Mutating a minibinder against ribosomal protein uL18

The target is large ribosomal subunit protein uL18 from Candidatus Berkelbacteria, possibly a single domain of it: MYQVPNRTTKRLARVRRIRAKLQGTAMRPRLSVHRSLTTLSAQLINDELGQTILAADSRGLTGKPVEKATLLGKKLADLAKTAGVAQIVFDRRGYKYHGQISSLATALRANGLEF

The starting binder is: SKEELLQELREYMRNYYKIVARINRKLADPSSSRDEKRQLRRIRRGRRREFREILRAVKEELQ

Co-folded model of the target and the binder:
Amino acid sequence: MYQVPNRTTKRLARVRRIRAKLQGTAMRPRLSVHRSLTTLSAQLINDELGQTILAADSRGLTGKPVEKATLLGKKLADLAKTAGVAQIVFDRRGYKYHGQISSLATALRANGLEF
Amino acid sequence: SKEELLQELREYMRNYYKIVARINRKLADPSSSRDEKRQLRRIRRGRRREFREILRAVKEELQ
């Protein structure tokens, strides 16, 4: 039998949600990477709130694929720091950690993100 | 406690205004690209919505 939440239970859930938002700068959002034939892209995601904080891709960047990945990492790190994010979880989504993926990760670290 | 919630809110607000001020400086910078400015406006809009929601929720909790 399903019990309808009472007022005290709803209040506690709301307080937990408020505290999660208030402590958002301590969160480590997830940087999810996606690679296509021509484009490397990433999203910075707050999984607790179901919110994409920012997203960027390598379209319009110049150079070889790994050079574009380095430039993308610089761009993402600058945006993340401006948004108040210092720590992330790097989610390579099953891609091997080399080539464009490792270049992106190296650039993110070189530009101040911790993971 | 109520006092702990208000202290956490004050710290959140201080960080919020710091972030918005940083975004506004980058938006005023003529060297920022059109794409970067678009992303910054999106980030700012999301933060402002979150701020309003948090203020409303804290006000209701304290009543």
């Amino acid at each position: 039998m399903y019990q309808v939440p009472n007022r005290t239970t709803k209040r506690l859930a709301r307080v937990r949600r408020i505290r999660a938002k208030l402590q958002g700068t301590a969160m480590r959002p997830r940087l999810s990477v996606h690679r296509s034939l021509t484009t490397l892209s990433a999203q910075l995601i707050n999984d607790e709130l179901g919110q994409t904080i920012l997203a960027a891709d390598s379209r319009g960047l110049t150079g070889k694929p790994v050079e574009k990945a380095t430039l993308l990492g610089k761009k993402l790190a600058d945006l993340a720091k401006t948004a108040g994010v210092a720590q992330i979880v790097f989610d390579r989504r099953g891609y091997k950690y080399h080539g464009q993926i490792s270049s992106l990760a190296t650039a993110l670290r070189a530009n101040g993100l911790e993971f | 406690s109520k006092e702990e919630l208000l202290q956490e809110l004050r710290e959140y607000m201080r960080n919020y205004y710091k972030i918005v001020a940083r975004i506004n400086r980058k938006l005023a910078d003529p060297s920022s690209s059109r794409d970067e400015k678009r992303q910054l406006r999106r980030i700012r809009r999301g933060r402002r919505r979150e701020f309003r929601e948090i203020l409303r929720a804290v006000k209701e909790e304290l009543q």

Nothing here was measured in a laboratory: all structures and effects on binding are computed.

1. Together, p.Arg22Met and p.Glu61Lys are predicted to diminish binding, and the variant cannot be placed reliably. Arg22, in the binder's first helix, hydrogen-bonds to the backbone of target Lys81 and Thr82, which methionine's side chain cannot do. Glu61, in the second helix, forms salt bridges with target Arg11 and Arg14, which would probably repel lysine.

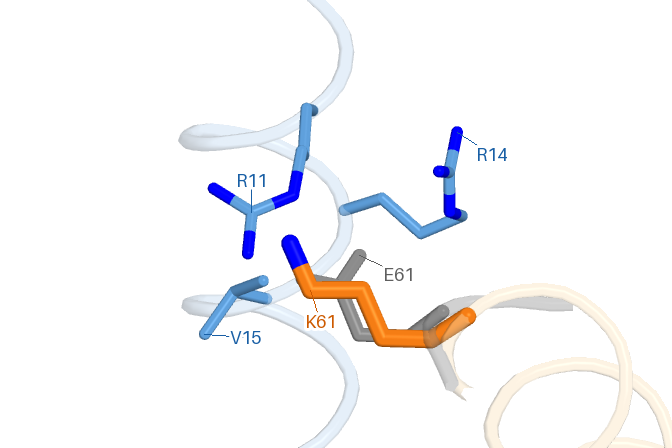
Mutation p.Glu61Lys overlaid on the earlier pose near target Arg11, Arg14 and Val15, with the old side chain gray, the new one orange and target residues blue. Dashes in these pictures mark polar contacts in a single prediction; the text counts only contacts that most of the models share.

2. The pair p.Tyr12Arg and p.Ala57Gly is also predicted to diminish binding, with no dependable pose. In the starting design, Tyr12 rests on target Leu22 and Ala57 on target Ile18. Arginine brings charge to a hydrophobic contact, while glycine removes a methyl group and tends to loosen helices.

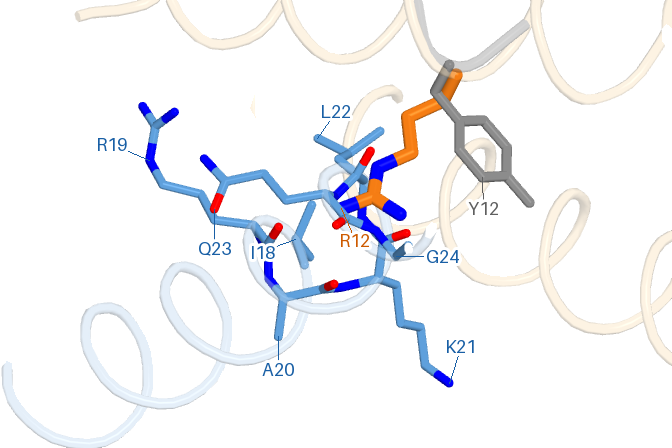
Mutation p.Tyr12Arg overlaid on the earlier pose, beside target residues Ile18 through Gly24.

3. With p.Arg22Lys and p.Glu61Lys, predicted binding diminishes and the placement is again uncertain. Keeping a positive charge at binder position 22 does not rescue the pair. Lysine offers fewer hydrogen-bond donors than arginine, and the charge reversal facing the target's arginines remains a suspect.

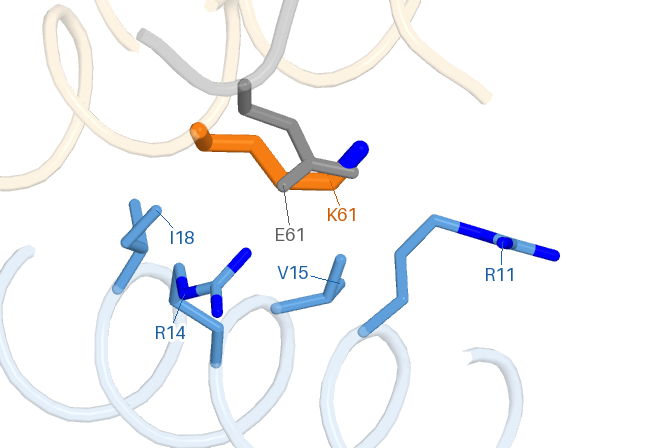
Mutation p.Glu61Lys with target Arg11, Arg14, Val15 and Ile18.

4. Combining p.Glu36Asp and p.Arg47Met, both in the second helix, is predicted to boost binding. Glu36 only grazes target Leu79, whereas the shorter aspartate packs against it and forms a salt bridge with target Lys75. Met47 gives up arginine's hydrogen bond to the target Ala83 backbone. Elsewhere, binder Ser1 gains a backbone hydrogen bond to target Arg19, and binder Gln39 leaves Leu79. The better-placed acid may explain the gain, though neither mutation is tested alone. Both carry forward into the best design so far.

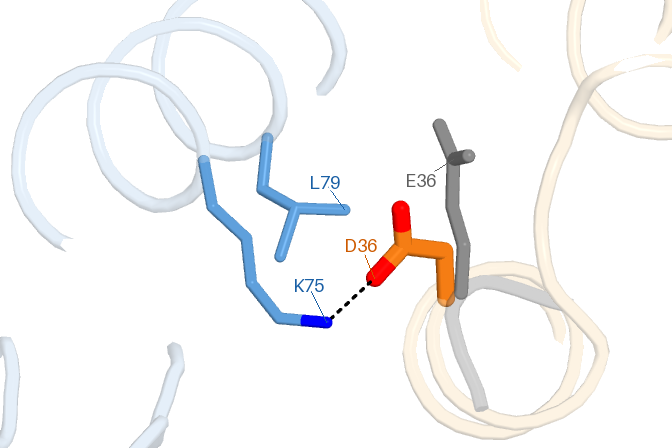
Mutation p.Glu36Asp with target Lys75 and Leu79.

5. The variant with p.Lys26Leu and p.Glu61Pro is predicted to diminish binding sharply and has no reliable pose. Lys26, in the first helix, had lain against target Thr82. Proline removes the acid paired with target Arg11 and Arg14 and may distort the end of the second helix.

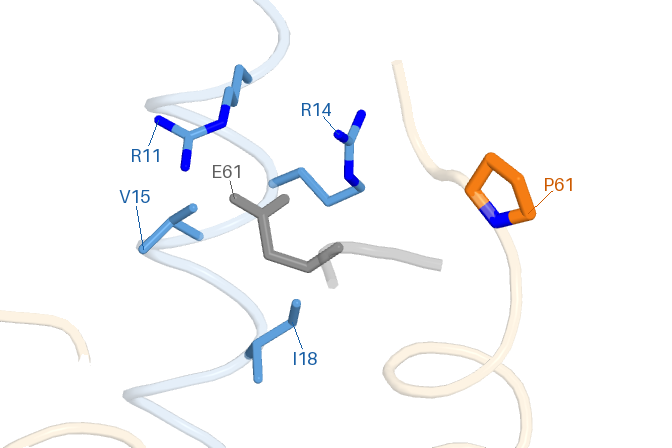
Mutation p.Glu61Pro overlaid on the earlier pose near target Arg11, Arg14, Val15 and Ile18.

6. In the first helix, p.Leu5Tyr and p.Ile19Ala are predicted to diminish binding. Tyrosine, like leucine, only brushes target Ile18, Arg19 and Leu22. Ile19 covers target Ala83 and Gly84, but alanine reaches only Ala83, and binder Asp36 slips off target Leu79. Reduced packing is a plausible cause.

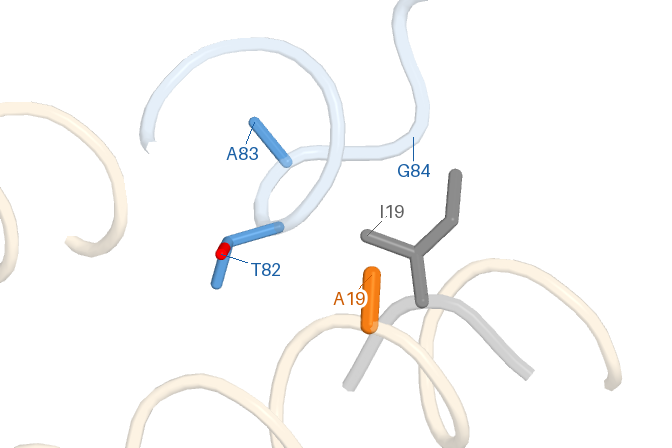
Mutation p.Ile19Ala with target Thr82, Ala83 and Gly84.

7. Pairing p.Arg22Lys with p.Glu53Arg diminishes predicted binding. Lys22 still lies against target Thr82 but lacks the hydrogen bond to the target Lys81 backbone, hinting that arginine offers more than charge. In the second helix, Glu53's faint touch on target Lys21 disappears. Binder Gln39 replaces Asp36 against target Leu79.

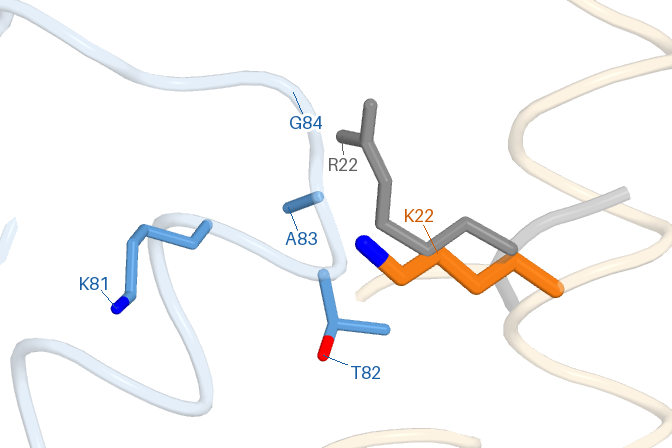
Mutation p.Arg22Lys with target Lys81, Thr82, Ala83 and Gly84.

8. Introducing p.Arg22Ala and p.Ile54Phe is predicted to diminish binding greatly, leaving the pose unresolved. Alanine is too short to reproduce Arg22's contacts with target Lys81 and Thr82. Ile54, in the second helix, sits against target Lys21 and Leu22, where a rigid ring may fit poorly.

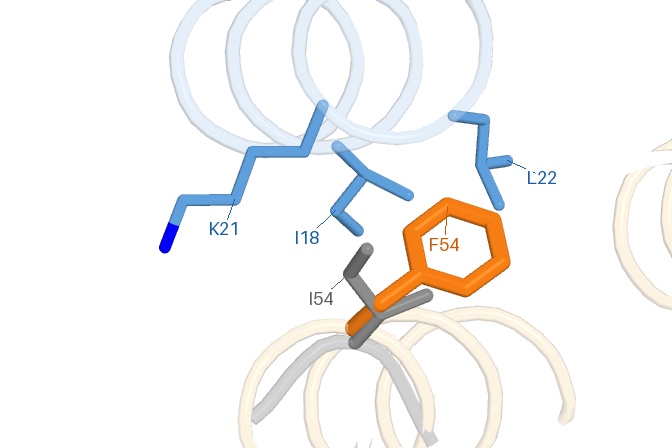
Mutation p.Ile54Phe overlaid on the earlier pose near target Ile18, Lys21 and Leu22.

9. Mutations p.Glu8Phe and p.Arg22Tyr are predicted to diminish binding steeply, and no convincing complex emerges. Glu8, in the first helix, packs against target Arg19 and Leu22 and forms a salt bridge with Arg19, which phenylalanine cannot. Tyrosine is probably a poor substitute for arginine's flexible reach to the target backbone.

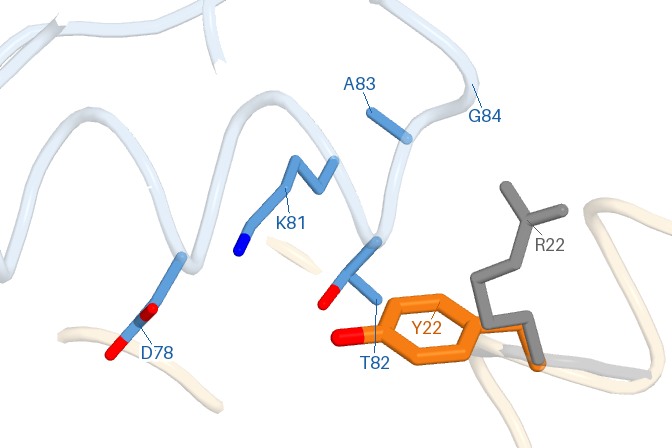
Mutation p.Arg22Tyr overlaid on the earlier pose near target Asp78 and Lys81 through Gly84.

10. For p.Ile43Met with p.Met47Lys, the prediction is diminished binding. In the second helix, Met43 keeps isoleucine's contacts with target Leu54 and Ala83 and adds Leu79 and Thr82, while Lys47 just skims Ala83. However, binder Asp36 loses Leu79, Leu40 loses Thr82 and Ser1 loses its hydrogen bond, although Gln39 regains Leu79. The longer methionine may simply displace its neighbors.

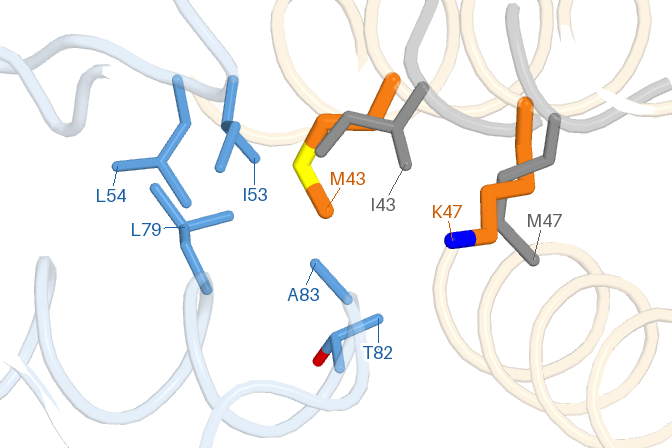
Mutations p.Ile43Met and p.Met47Lys with target Ile53, Leu54, Leu79, Thr82 and Ala83.

11. The substitutions p.Glu8Lys and p.Ile54Lys are predicted to diminish binding, and the binder adopts a different pose. Lys8 abandons target Arg19 and Leu22 for a glancing contact with target Glu48 and Leu49. Lys54 leaves target Lys21 and Leu22 to hydrogen-bond with the Leu49 backbone. The basic target helix likely disfavors these added positive charges.

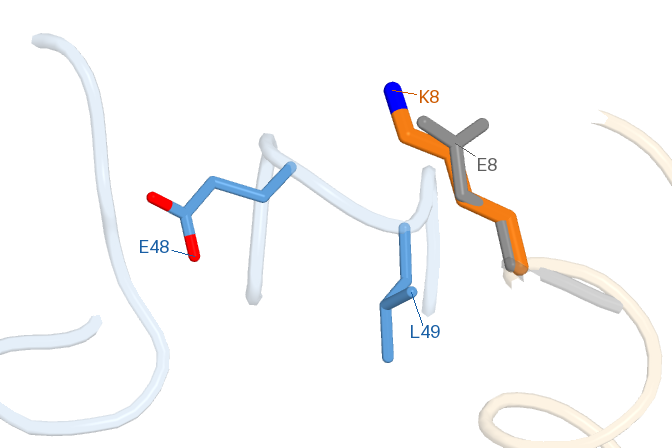
Mutation p.Glu8Lys near target Glu48 and Leu49, with the old binder overlaid on the new pose.

12. Together, p.Leu5Ser and p.Arg22Tyr are predicted to diminish binding severely, without a trustworthy pose. Serine puts a small polar group where Leu5 lightly meets target Ile18, Arg19 and Leu22. Both variants with Tyr22 fare very poorly, which casts suspicion on it without isolating it.

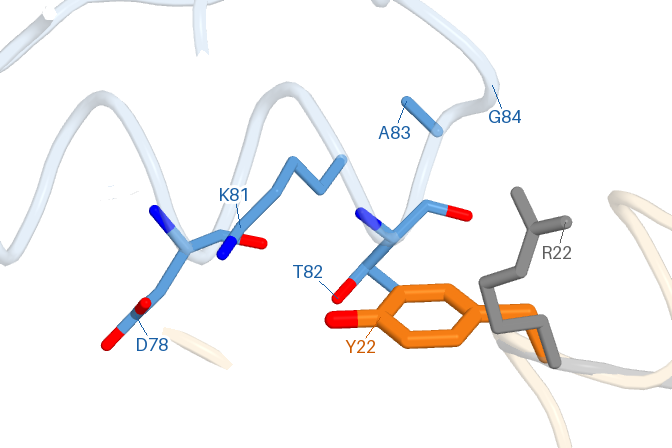
Mutation p.Arg22Tyr overlaid on the earlier pose beside target Asp78, Lys81, Thr82, Ala83 and Gly84.

13. With p.Glu8Val and p.Tyr12Phe, binding is predicted to diminish. Phe12 preserves the packing on target Leu22, but Val8 makes no lasting contact, so the salt bridge with target Arg19 goes. Binder Ile54 also loses Leu22 and Ser1 its hydrogen bond, while Gln39 regains target Leu79. Losing the acid seems the likelier cost.

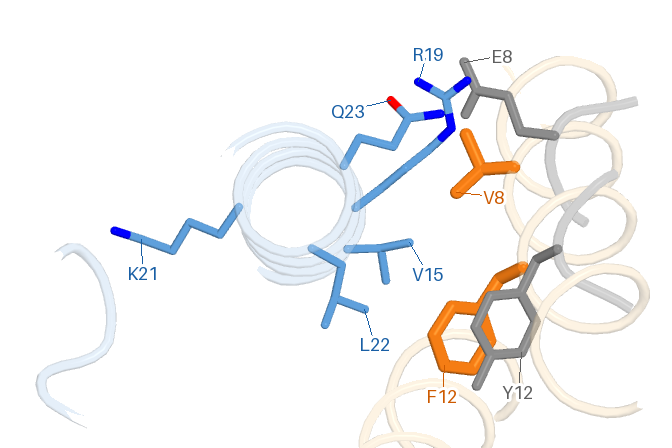
Mutations p.Glu8Val and p.Tyr12Phe with target Val15, Arg19, Lys21, Leu22 and Gln23.

14. The combination of p.Glu8Asp and p.Asp36Met is predicted to diminish binding. Asp8 keeps the salt bridge to target Arg19 and the contact with Leu22, but no longer packs along the arginine. Met36 lies against target Asp78 and Leu79 and cannot pair with Lys75. Binder Ser1 loses its hydrogen bond and Gln39 returns to Leu79. Reach at position 8 and charge at 36 may both matter.

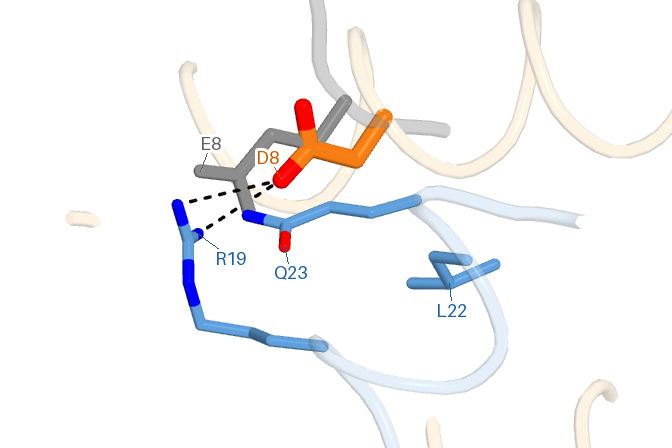
Mutation p.Glu8Asp with target Arg19, Leu22 and Gln23.

15. Making p.Asp36Glu alongside p.Glu61Tyr diminishes predicted binding. The restored Glu36 holds neither target Lys75 nor Leu79. Tyr61 keeps packing on target Val15 and makes a backbone hydrogen bond with Arg11, but the salt bridges to Arg11 and Arg14 vanish. Binder Gln39 and Ile43 settle against Leu79, apparently too little to offset the lost charge pairs.

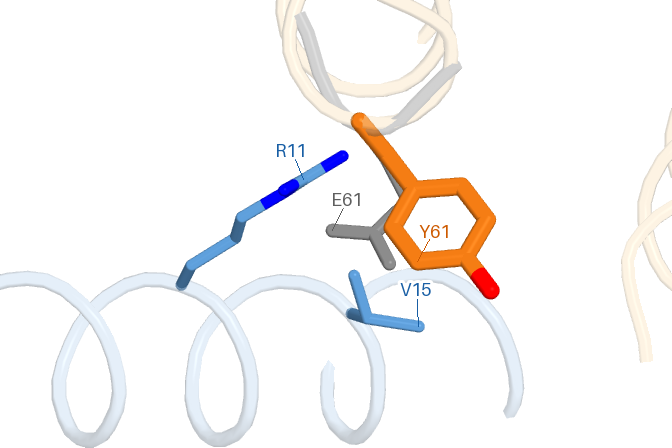
Mutation p.Glu61Tyr near target Arg11 and Val15, with the old binder overlaid on the new pose.

16. Mutations p.Asp36Arg and p.Ala57Arg are predicted to diminish binding drastically, and the variant finds no dependable placement. Arg36 reverses the charge that paired with target Lys75. Arg57 puts a long cation where alanine fitted against target Ile18, on an arginine-rich helix. Repulsion and crowding are both plausible.

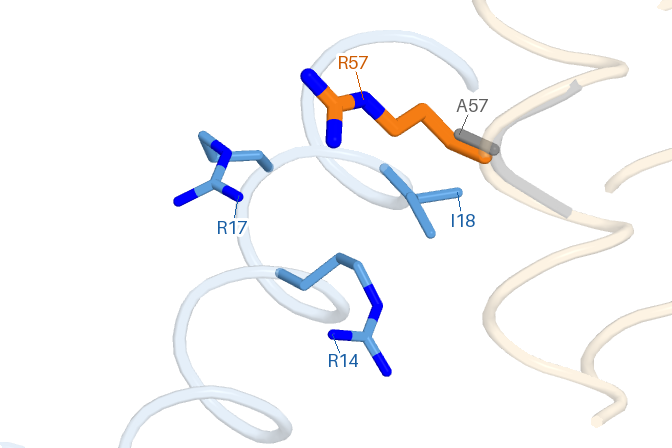
Mutation p.Ala57Arg overlaid on the earlier pose near target Arg14, Arg17 and Ile18.

17. The pair p.Asn15Arg and p.Glu50Phe is predicted to boost binding greatly. In the first helix, Asn15 had no stable partner, whereas arginine hydrogen-bonds to target Thr25. In the second, Glu50 scarcely reached target Leu49, whereas phenylalanine packs against Lys21, Thr25 and Leu49. Binder Glu4 now packs on target Arg19, Leu5 on Ile18, and Glu8 hydrogen-bonds to Gln23, though Ser1's bond is lost. Filling underused surface probably helps, and both mutations join the best design so far.

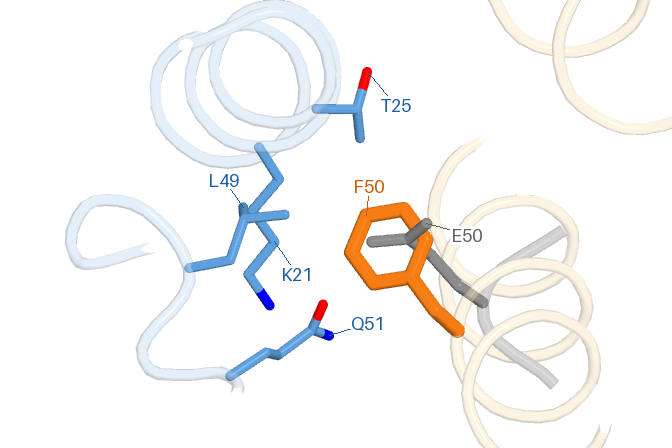
Mutation p.Glu50Phe with target Lys21, Thr25, Leu49 and Gln51.

18. Adding p.Leu5Lys and p.Gln39Tyr is predicted to diminish binding heavily, with the pose left in doubt. Leu5 now packs against target Ile18 and Arg19, an unwelcoming setting for lysine's charge. Gln39, in the second helix, touches target Leu79 and hydrogen-bonds to the backbone of the strand residue Ala55, where tyrosine may be too bulky.

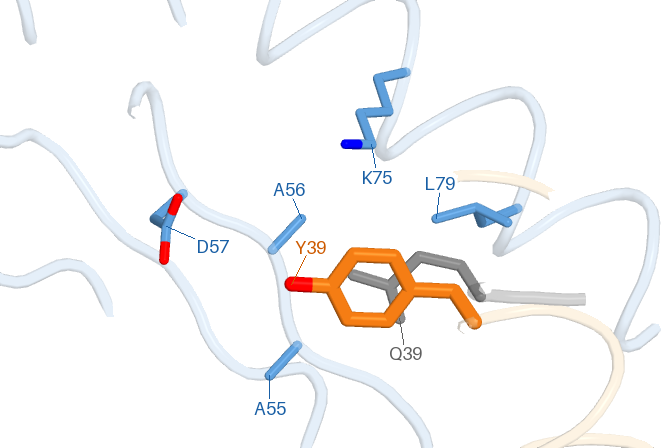
Mutation p.Gln39Tyr with target Ala55, Ala56, Asp57, Lys75 and Leu79.

19. With p.Gln39Val and p.Glu60Arg, the prediction is a boost in binding, and both are kept. Val39 gives up the hydrogen bond to target Ala55 but stays against Leu79, a suitable partner for a compact hydrophobic group. Binder position 60, late in the second helix, has no steady target contact before or after. The contacts alone do not explain the gain.

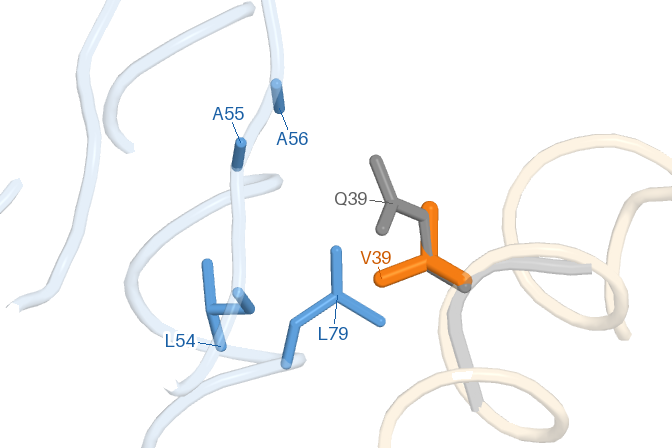
Mutation p.Gln39Val with target Leu54, Ala55, Ala56 and Leu79.

The best design overall carries p.Asn15Arg, p.Glu36Asp, p.Gln39Val, p.Arg47Met, p.Glu50Phe and p.Glu60Arg. It has a confidently modelled interface and is predicted to bind far better than the starting binder.

Its sequence is: SKEELLQELREYMRRYYKIVARINRKLADPSSSRDDKRVLRRIRRGMRRFFREILRAVKRELQ

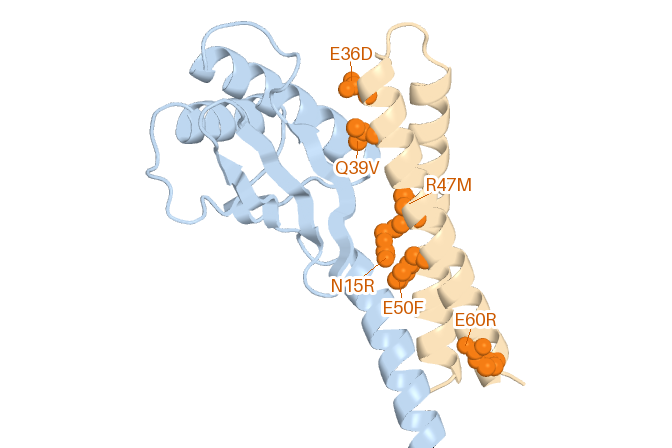
The whole final complex, with the target pale blue, the binder pale orange and side chains that differ from the start as orange spheres.

Because mutations came in pairs, preferences at single positions remain inferences. Along the target's basic helix, the predictions favor acids facing the arginines: binder Glu4 and Glu8 at Arg19, and Glu61 at Arg11 and Arg14. Between them they favor hydrophobic packing, with binder Leu5 and the small Ala57 on target Ile18, and Leu9, Tyr12 and Ile54 on target Leu22. The largest predicted gain comes with an aromatic ring at binder position 50, against target Lys21, Thr25 and Leu49, together with Arg15 donating a hydrogen bond to Thr25.

Around target Leu54 and Leu79 through Gly84, the predictions favor aliphatic side chains at binder positions 19, 39, 40 and 43, plus Arg22 to reach the backbone of Lys81 and Thr82. They also favor aspartates at binder positions 35 and 36, although in the final model only Asp35 pairs with target Lys75, while Asp36 packs on Leu79.

The predictions disfavor variants that replace binder Arg22, Glu8 or Glu61, put positive charge at positions 5, 12, 36, 54 or 57, or place large rings at 39 or 54.